Biochemist: A methionine on a helix sits among the leucines and isoleucines of this site on the multifunctional methyltransferase subunit TRM112-like protein from Protostomia.

The target sequence is: MKLLTHNMLTSNIIKGVTKGFPLKIVAKKVEVKEVDYNAAFIIKTLSRVDWPALHQAAIEVGHGEELPDELGEDFKENDTLLKKIHNALLQVEVIDGDLVCPESGRTFPISNGIPNMLLLEHEVGN

The starting nanobody is: QVQLQESGGGLVQAGGSLRLSCAASGNILGFRNLGWYRQAPGKEREFVAAIFGDFVEQYADSVKGRFTISRDNAKNTVYLQMNSLKPEDTAVYYCASQNAGYWGQGTQVTVSS

Computed backbone of the complex, before any changes:
């Protein structure tokens, strides 16, 4: 699971859940996989990303140490920062672990880098 | 309520191509994250590809570079373009909503050598 993917996941479809974002990450295996760098893609993608959730996810998987708490508006001119964001967003992958709903505690497995967010019919509501 | 309908399956020769479609209807809240899974007889259902939000794509290693997932939000439809098909790609292909827990009925893909 890429951390960009994690930023798109919620558990709000669970019956009675309204605060199912971000999901907690319990990483068992994390790898860094090469992805071609594209600064324009990173800049565009960051406008669609919740930065606090990305920063917290990077910390939870041991790759948050070089990310700032807040993303300043001048980040587009900081090539060193953009490369760190590229690594965290696209190259860090959770291979095995769990995602946890922060409200209900419902767990979802990550296996071979793939999150399984599937629920039983009686678990879905609202 | 969400309904998913797969189409575009069939018989194809090895090295051939197919395009699967997954049309979604009903409550669209569950269509943000759509994926394709496949199941061969006597095997567990395995992940193939997913699209998260409008643009984040993920692939199983076995299909990477051969398969492409895409979506048309105007039609509430997700596509799986399958190129360079192999006999081991033979399975029933299911569309699924990751966030809503809904599955389609499946479409058969058979790749002959």
């Amino acid at each position: 699971m890429k951390l960009l993917t994690h930023n798109m996941l919620t558990s709000n479809i669970i019956k009675g859940v309204t605060k199912g974002f971000p999901l907690k990450i319990v990483a068992k295996k994390v790898e860094v996989k090469e992805v071609d760098y594209n600064a324009a893609f990173i800049i565009k993608t960051l406008s669609r990303v919740d930065w606090p959730a990305l920063h917290q996810a990077a910390i939870e998987v041991g790759h948050g140490e070089e990310l700032p708490d807040e993303l300043g508006e001048d980040f587009k001119e900081n090539d060193t920062l953009l490369k760190k964001i590229h690594n965290a967003l696209l190259q860090v992958e959770v291979i095995d672990g769990d995602l946890v709903c922060p409200e209900s505690g419902r767990t979802f497995p990550i296996s071979n880098g793939i999150p399984n967010m599937l629920l039983l019919e009686h678990e879905v509501g609202n | 309520q969400v309904q998913l309908q797969e189409s575009g399956g069939g018989l194809v020769q090895a090295g051939g191509s197919l395009r699967l479609s997954c049309a979604a209807s009903g409550n669209i809240l569950g269509f943000r994250n759509l994926g394709w899974y496949r199941q061969a007889p006597g095997k567990e259902r395995e992940f193939v590809a997913a699209i998260f939000g409008d643009f984040v794509e993920q692939y199983a290693d076995s299909v990477k570079g051969r398969f492409t997932i895409s979506r048309d939000n105007a039609k509430n439809t997700v596509y799986l373009q399958m190129n360079s098909l192999k006999p081991e790609d033979t399975a029933v292909y299911y569309c699924a909503s990751q966030n809503a827990g809904y599955w389609g009925q499946g479409t058969q893909v058979t790749v002959s050598s």

How do they meet?

Structural biologist: All structures and binding changes here come from a computer model assessing predicted interfaces, not from measurements. That methionine, target Met8, meets Phe52 and Phe55 of the binder's CDR2. In the same loop, Val56 rests against target Leu4 and Thr5, Asp54 forms a salt bridge with target Arg48, and Gln58 hydrogen-bonds to the backbone of target Gly113. Framework residues Phe47 and Trp103 cover target Ile114 and Leu118, respectively.

Biochemist: Each round mutates the parent, the best binder so far, and is judged against it. What does p.Asn99Gly do?

Structural biologist: Predicted affinity is about the same, so the parent stays. In CDR3, Asn99 grazes target Thr10, Ile13 and Met117. Glycine makes a backbone-to-backbone hydrogen bond with Met117, and binder Leu29 gains contact with Ile13, without an evident net benefit.

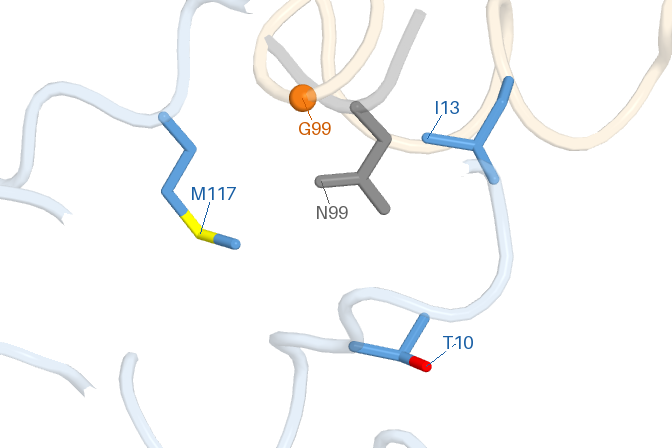
The p.Asn99Gly site, with the old side chain gray, the new residue orange, and target Thr10, Ile13 and Met117 blue. The close-ups each come from a single predicted structure, whose polar contacts are dashed; only those that persist from model to model count as bonds in the text.

Biochemist: What about p.Arg32Lys in CDR1?

Structural biologist: It is predicted to bind about equally well and is not kept. Both side chains are positive, and neither holds a lasting target contact here.

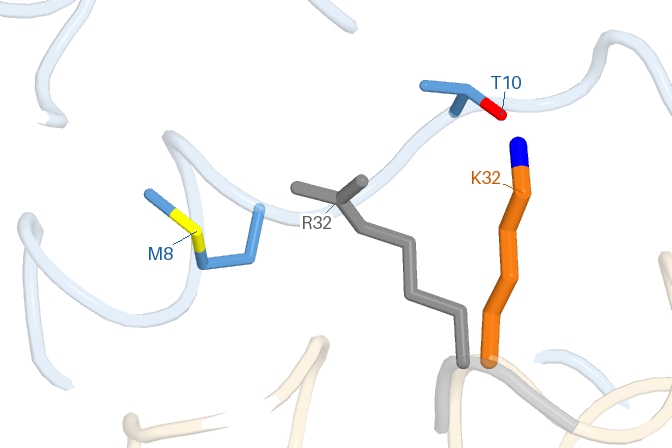
Binder p.Arg32Lys with target Met8 and Thr10.

Biochemist: And p.Gln58Arg with p.Tyr102His?

Structural biologist: The pair is expected to hurt and is dropped. Binder Gln58 engages target Gly113 and Ile114, while Tyr102 in CDR3 has no regular partner. The variant cannot be placed reliably. A longer, charged arginine may disrupt the backbone hydrogen bond, but neither mutation is isolated.

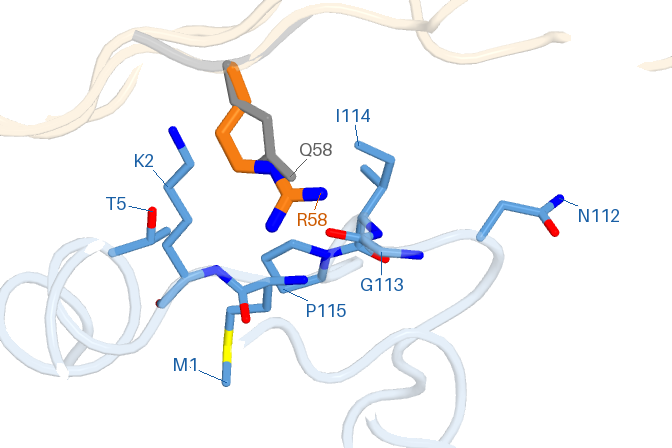
Binder p.Gln58Arg, overlaid on the parent's pose, with target Met1, Lys2, Thr5, Asn112, Gly113, Ile114 and Pro115.

Biochemist: How do p.Ser97Gln and p.Tyr102Ile fare in CDR3?

Structural biologist: Predicted affinity is lower, so the parent stands. Binder Ser97 skims target Leu118, where glutamine might be too large. The variant's pose is uncertain, though, and losing the ring at 102 could also matter.

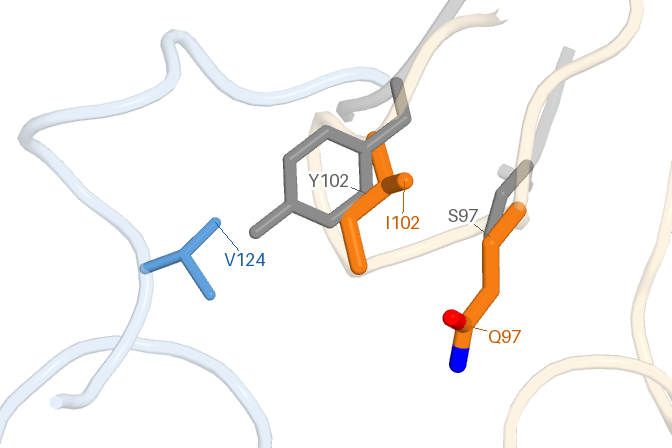
Binder p.Ser97Gln and p.Tyr102Ile with target Val124.

Biochemist: What happens with p.Gly30Ala and p.Phe52Tyr?

Structural biologist: This variant is predicted to bind far more tightly and becomes the parent. Binder Tyr52 keeps phenylalanine's contacts with target Thr5, Met8 and Leu9 and adds Pro115, while Ala30 in CDR1 newly brushes target Ile13. Elsewhere, binder Leu29 meets Ile13, binder Asn27 hydrogen-bonds to the backbone of target Gly125, and the Asp54 salt bridge disappears. The hydroxyl-bearing ring may fill the site better, but this round cannot divide the credit.

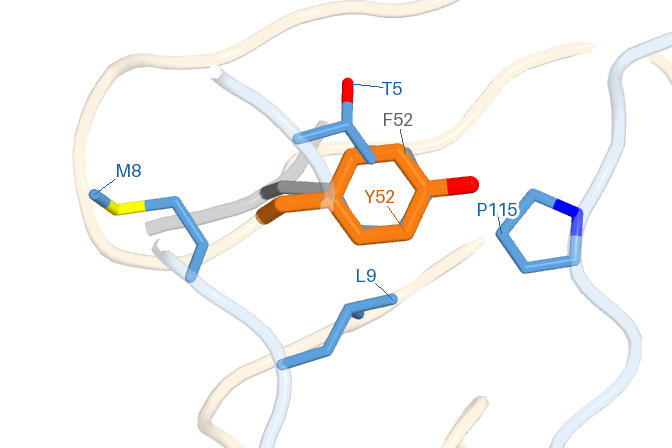
Binder p.Phe52Tyr with target Thr5, Met8, Leu9 and Pro115.

Biochemist: And p.Phe31Ile, p.Glu57Thr and p.Asn99Gly together?

Structural biologist: They are expected to help, and all three carry forward. The contacts do not explain why. Binder positions 31 and 57 have no stable partner before or after, and position 99 trades a hydrogen bond to the backbone of target Thr10 for faint contact with Ile13, Met117 and Leu119. The binder also loses the Asn27 bond and Tyr52's contact with target Pro115.

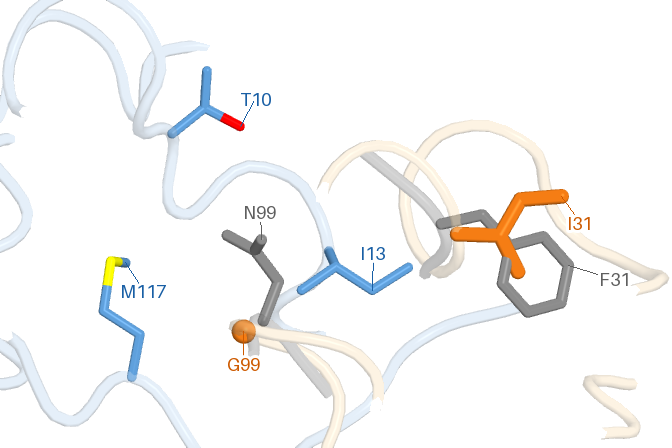
Binder p.Asn99Gly and p.Phe31Ile with target Thr10, Ile13 and Met117.

Biochemist: What does the reversal p.Tyr52Phe do alone?

Structural biologist: Predicted affinity is much lower, so tyrosine stays. This isolates the hydroxyl as important, although both rings lie against target Thr5, Met8 and Leu9, and the contacts leave its role unexplained.

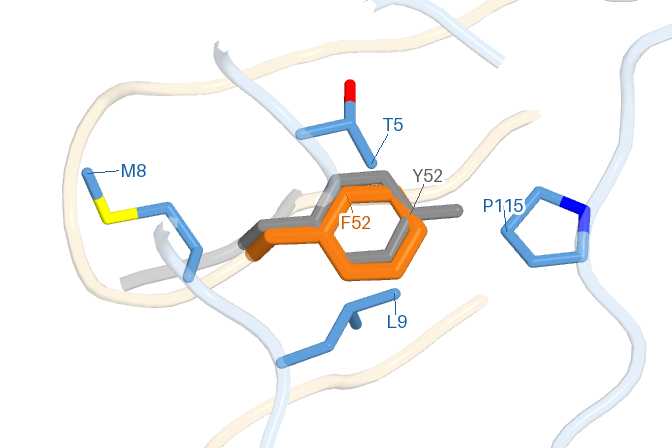
Binder p.Tyr52Phe with target Thr5, Met8, Leu9 and Pro115.

Biochemist: How about p.Ala30Leu, p.Val56Thr and p.Gly99Phe?

Structural biologist: That variant is predicted to bind far worse and is discarded. No dependable pose emerges. Binder Ala30 and Gly99 both skirt target Ile13, so larger residues may crowd it, while threonine adds polarity where binder Val56 meets target Leu4, Thr5 and Met8.

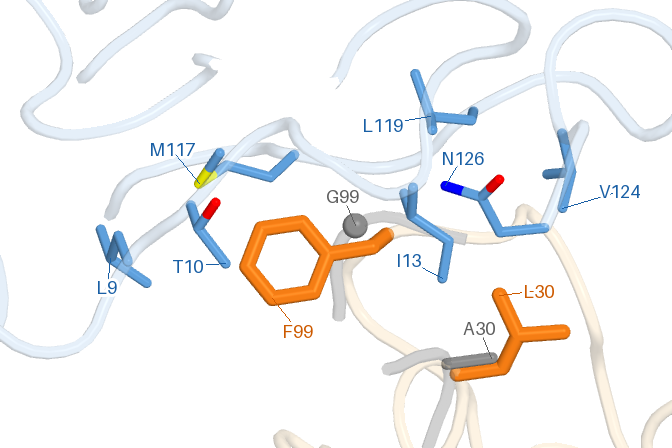
Binder p.Gly99Phe and p.Ala30Leu with target Leu9, Thr10, Ile13, Met117, Leu119, Val124 and Asn126.

Biochemist: What of p.Ala30Ser with p.Asn33Asp in CDR1?

Structural biologist: They are expected to hurt greatly, and neither is kept. Binder position 30 still grazes target Ile13, but position 33 loses its light contact with target Met8 and Leu9. A negative charge may be unwelcome beside those nonpolar residues.

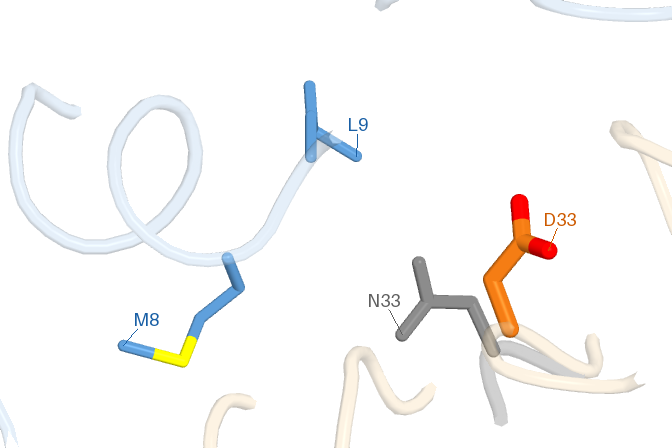
Binder p.Asn33Asp with target Met8 and Leu9.

Biochemist: And p.Asp54Gly in CDR2?

Structural biologist: Predicted affinity is higher, making this the parent. The aspartate has already lost its salt bridge, glycine gains no partner, and binder Phe55 loses contact with target Thr45. Removing the charge or freeing the loop might help, but the contacts offer no explanation.

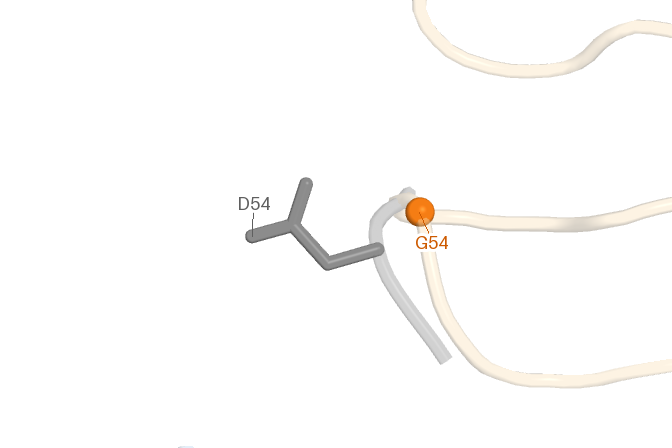
Binder p.Asp54Gly, with no target residue near enough to draw.

Biochemist: What does p.Arg32Leu change?

Structural biologist: Predicted binding is essentially unchanged, so arginine remains. In this parent it hydrogen-bonds to the backbone of target Met8. Leucine cannot do so through its side chain, but binder Phe55 regains target Thr45, perhaps compensating.

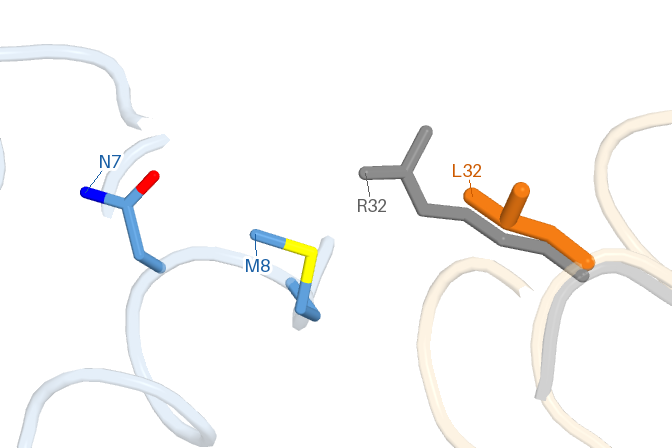
Binder p.Arg32Leu with target Asn7 and Met8.

Biochemist: How do p.Asn33Gly, p.Phe55Leu and p.Gly101Ala fare?

Structural biologist: The variant is predicted to bind much more weakly and is set aside. Its placement is unresolved. In the parent, Asn33 hydrogen-bonds to the backbone of target Met8, Phe55 lies against target Met8 and Arg48, and Gly101 in CDR3 brushes target Leu119 and Glu121. Removing both an amide and a ring plausibly loosens the hold around Met8.

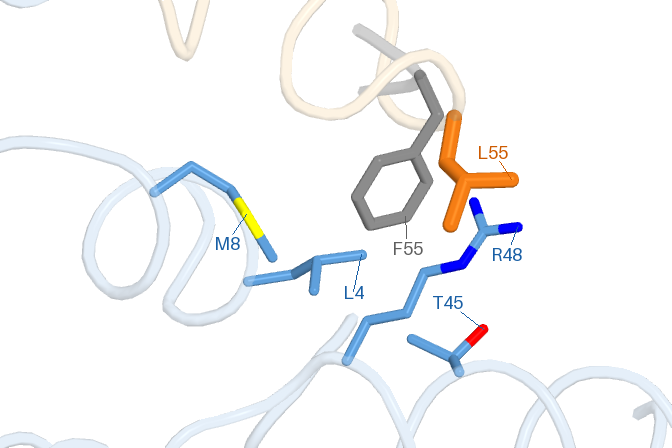
Binder p.Phe55Leu with target Leu4, Met8, Thr45 and Arg48.

Biochemist: What about p.Arg32Lys with p.Gln98Leu?

Structural biologist: This design is predicted to bind better and becomes the parent. Binder Lys32 keeps the backbone bond to target Met8 and also nestles against that residue, while Phe55 recovers target Thr45. In CDR3, Gln98 grazes target Met117 and Leu118, and leucine only the latter. Lysine alone is neutral in the starting design, so the gain may reflect leucine, the changed surroundings or both.

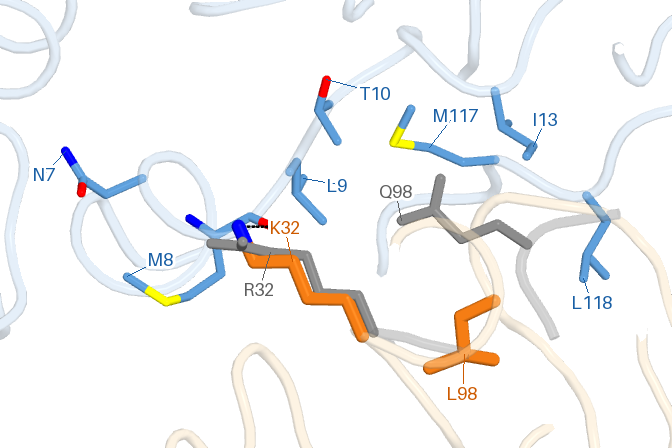
Binder p.Gln98Leu and p.Arg32Lys with target Asn7, Met8, Leu9, Thr10, Ile13, Met117 and Leu118.

Biochemist: And p.Val56Phe with p.Ala100Leu?

Structural biologist: Predicted affinity is far lower, and the parent stays. Binder Phe56 keeps valine's partners, target Leu4 and Thr5, and adds Lys2 and Leu90. Position 100 in CDR3 meets target Ile13 either way. The extra bulk may strain the fit despite reaching more residues.

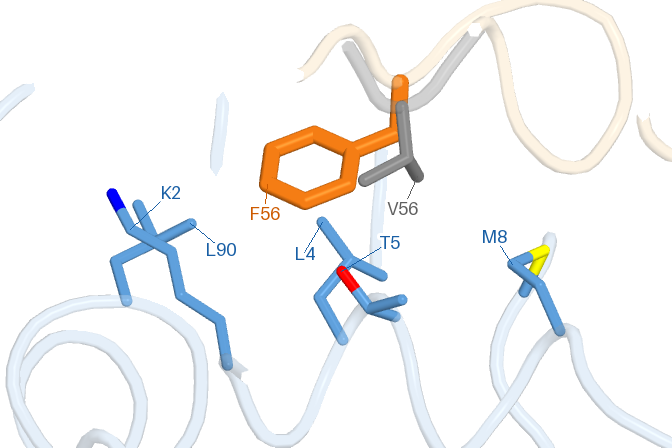
Binder p.Val56Phe with target Lys2, Leu4, Thr5, Met8 and Leu90.

Biochemist: What happens with p.Phe55Tyr and p.Leu98Asp?

Structural biologist: Together they are expected to hurt severely and are dropped. Binder Tyr55 retains target Met8 and Arg48 but loses Thr45, and Asp98 lets go of target Leu118. Binder Leu29 and Val56 also lose target Asn12 and Thr5, respectively. Either the hydroxyl or a charge near Leu118 could be responsible.

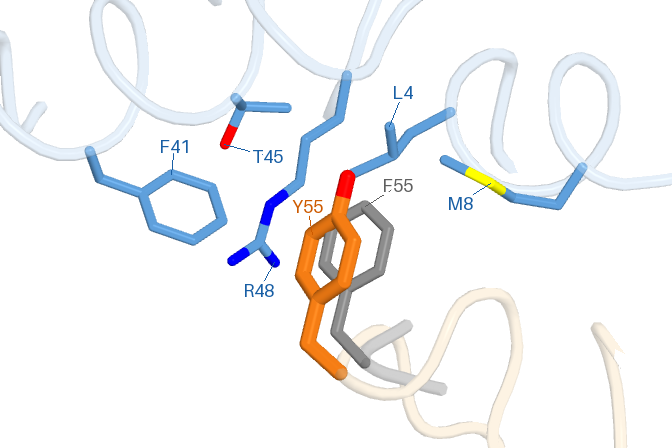
Binder p.Phe55Tyr with target Leu4, Met8, Phe41, Thr45 and Arg48.

Biochemist: How about p.Tyr52Arg with p.Ser97Asn?

Structural biologist: The variant is predicted to bind far more weakly and is not kept. Without a trustworthy pose, I can only infer that arginine poorly replaces a ring against target Thr5, Met8 and Leu9, or that asparagine crowds target Leu118.

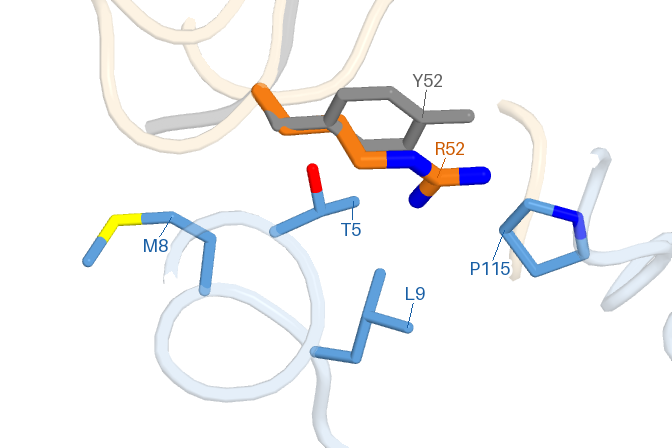
Binder p.Tyr52Arg, overlaid on the parent's pose, with target Thr5, Met8, Leu9 and Pro115.

Biochemist: And p.Asn27Met, p.Tyr52His and p.Ser97Asp?

Structural biologist: Predicted affinity is much lower, so the parent stands. Its Asn27, in CDR1, and Ser97 lightly contact target Ile13 and Leu118, respectively, but the variant's contacts are uncertain. The smaller, more polar histidine may cover target Met8 and Leu9 poorly, and aspartate may bring charge near Leu118.

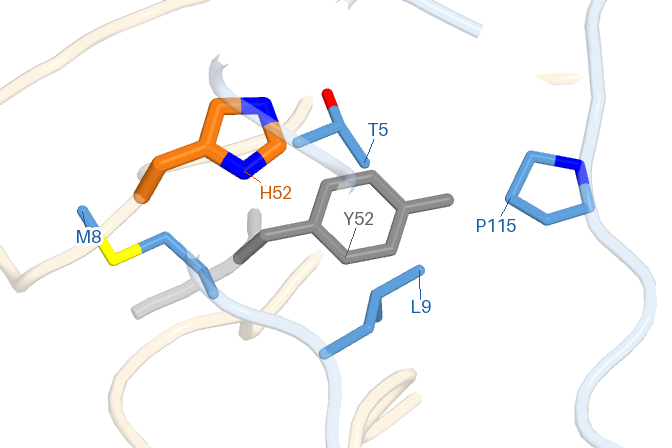
Binder p.Tyr52His with target Thr5, Met8, Leu9 and Pro115.

Biochemist: Which design is best overall?

Structural biologist: The current parent, which is predicted to bind far better than the start and has a confidently modelled interface. It carries p.Gly30Ala, p.Phe31Ile, p.Arg32Lys, p.Phe52Tyr, p.Asp54Gly, p.Glu57Thr, p.Gln98Leu and p.Asn99Gly.

Its sequence is: QVQLQESGGGLVQAGGSLRLSCAASGNILAIKNLGWYRQAPGKEREFVAAIYGGFVTQYADSVKGRFTISRDNAKNTVYLQMNSLKPEDTAVYYCASLGAGYWGQGTQVTVSS

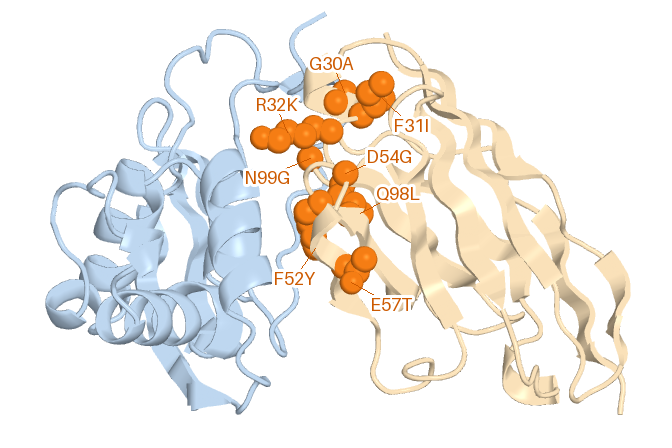
The whole final complex, with the target pale blue, the binder pale orange, and side chains that differ from the start as orange spheres.

Biochemist: So what does this target want from a binder?

Structural biologist: The predictions favor surrounding target Met8 with the rings of binder Tyr52 and Phe55, while Lys32 and Asn33 hydrogen-bond to its backbone. Single mutations support tyrosine over phenylalanine at 52 and glycine over aspartate at 54. Compact, nonpolar Val56 and Ala100 on the binder suit target Leu4 and Ile13, and Gln58 bonds to the backbone of target Gly113. Binder aromatics complete the interface: Phe47 against target Ile114, Tyr37 and Trp103 against Leu118, and Tyr102 against Val124.

The predictions disfavor replacing binder Tyr52. Less certainly, because the mutations come in groups, they also disfavor altering Phe55 or Gln58, adding bulk at 30, 56, 97, 99 or 100 beyond this design's residues, and placing negative charge at 33, 97 or 98, beside the target's nonpolar surface.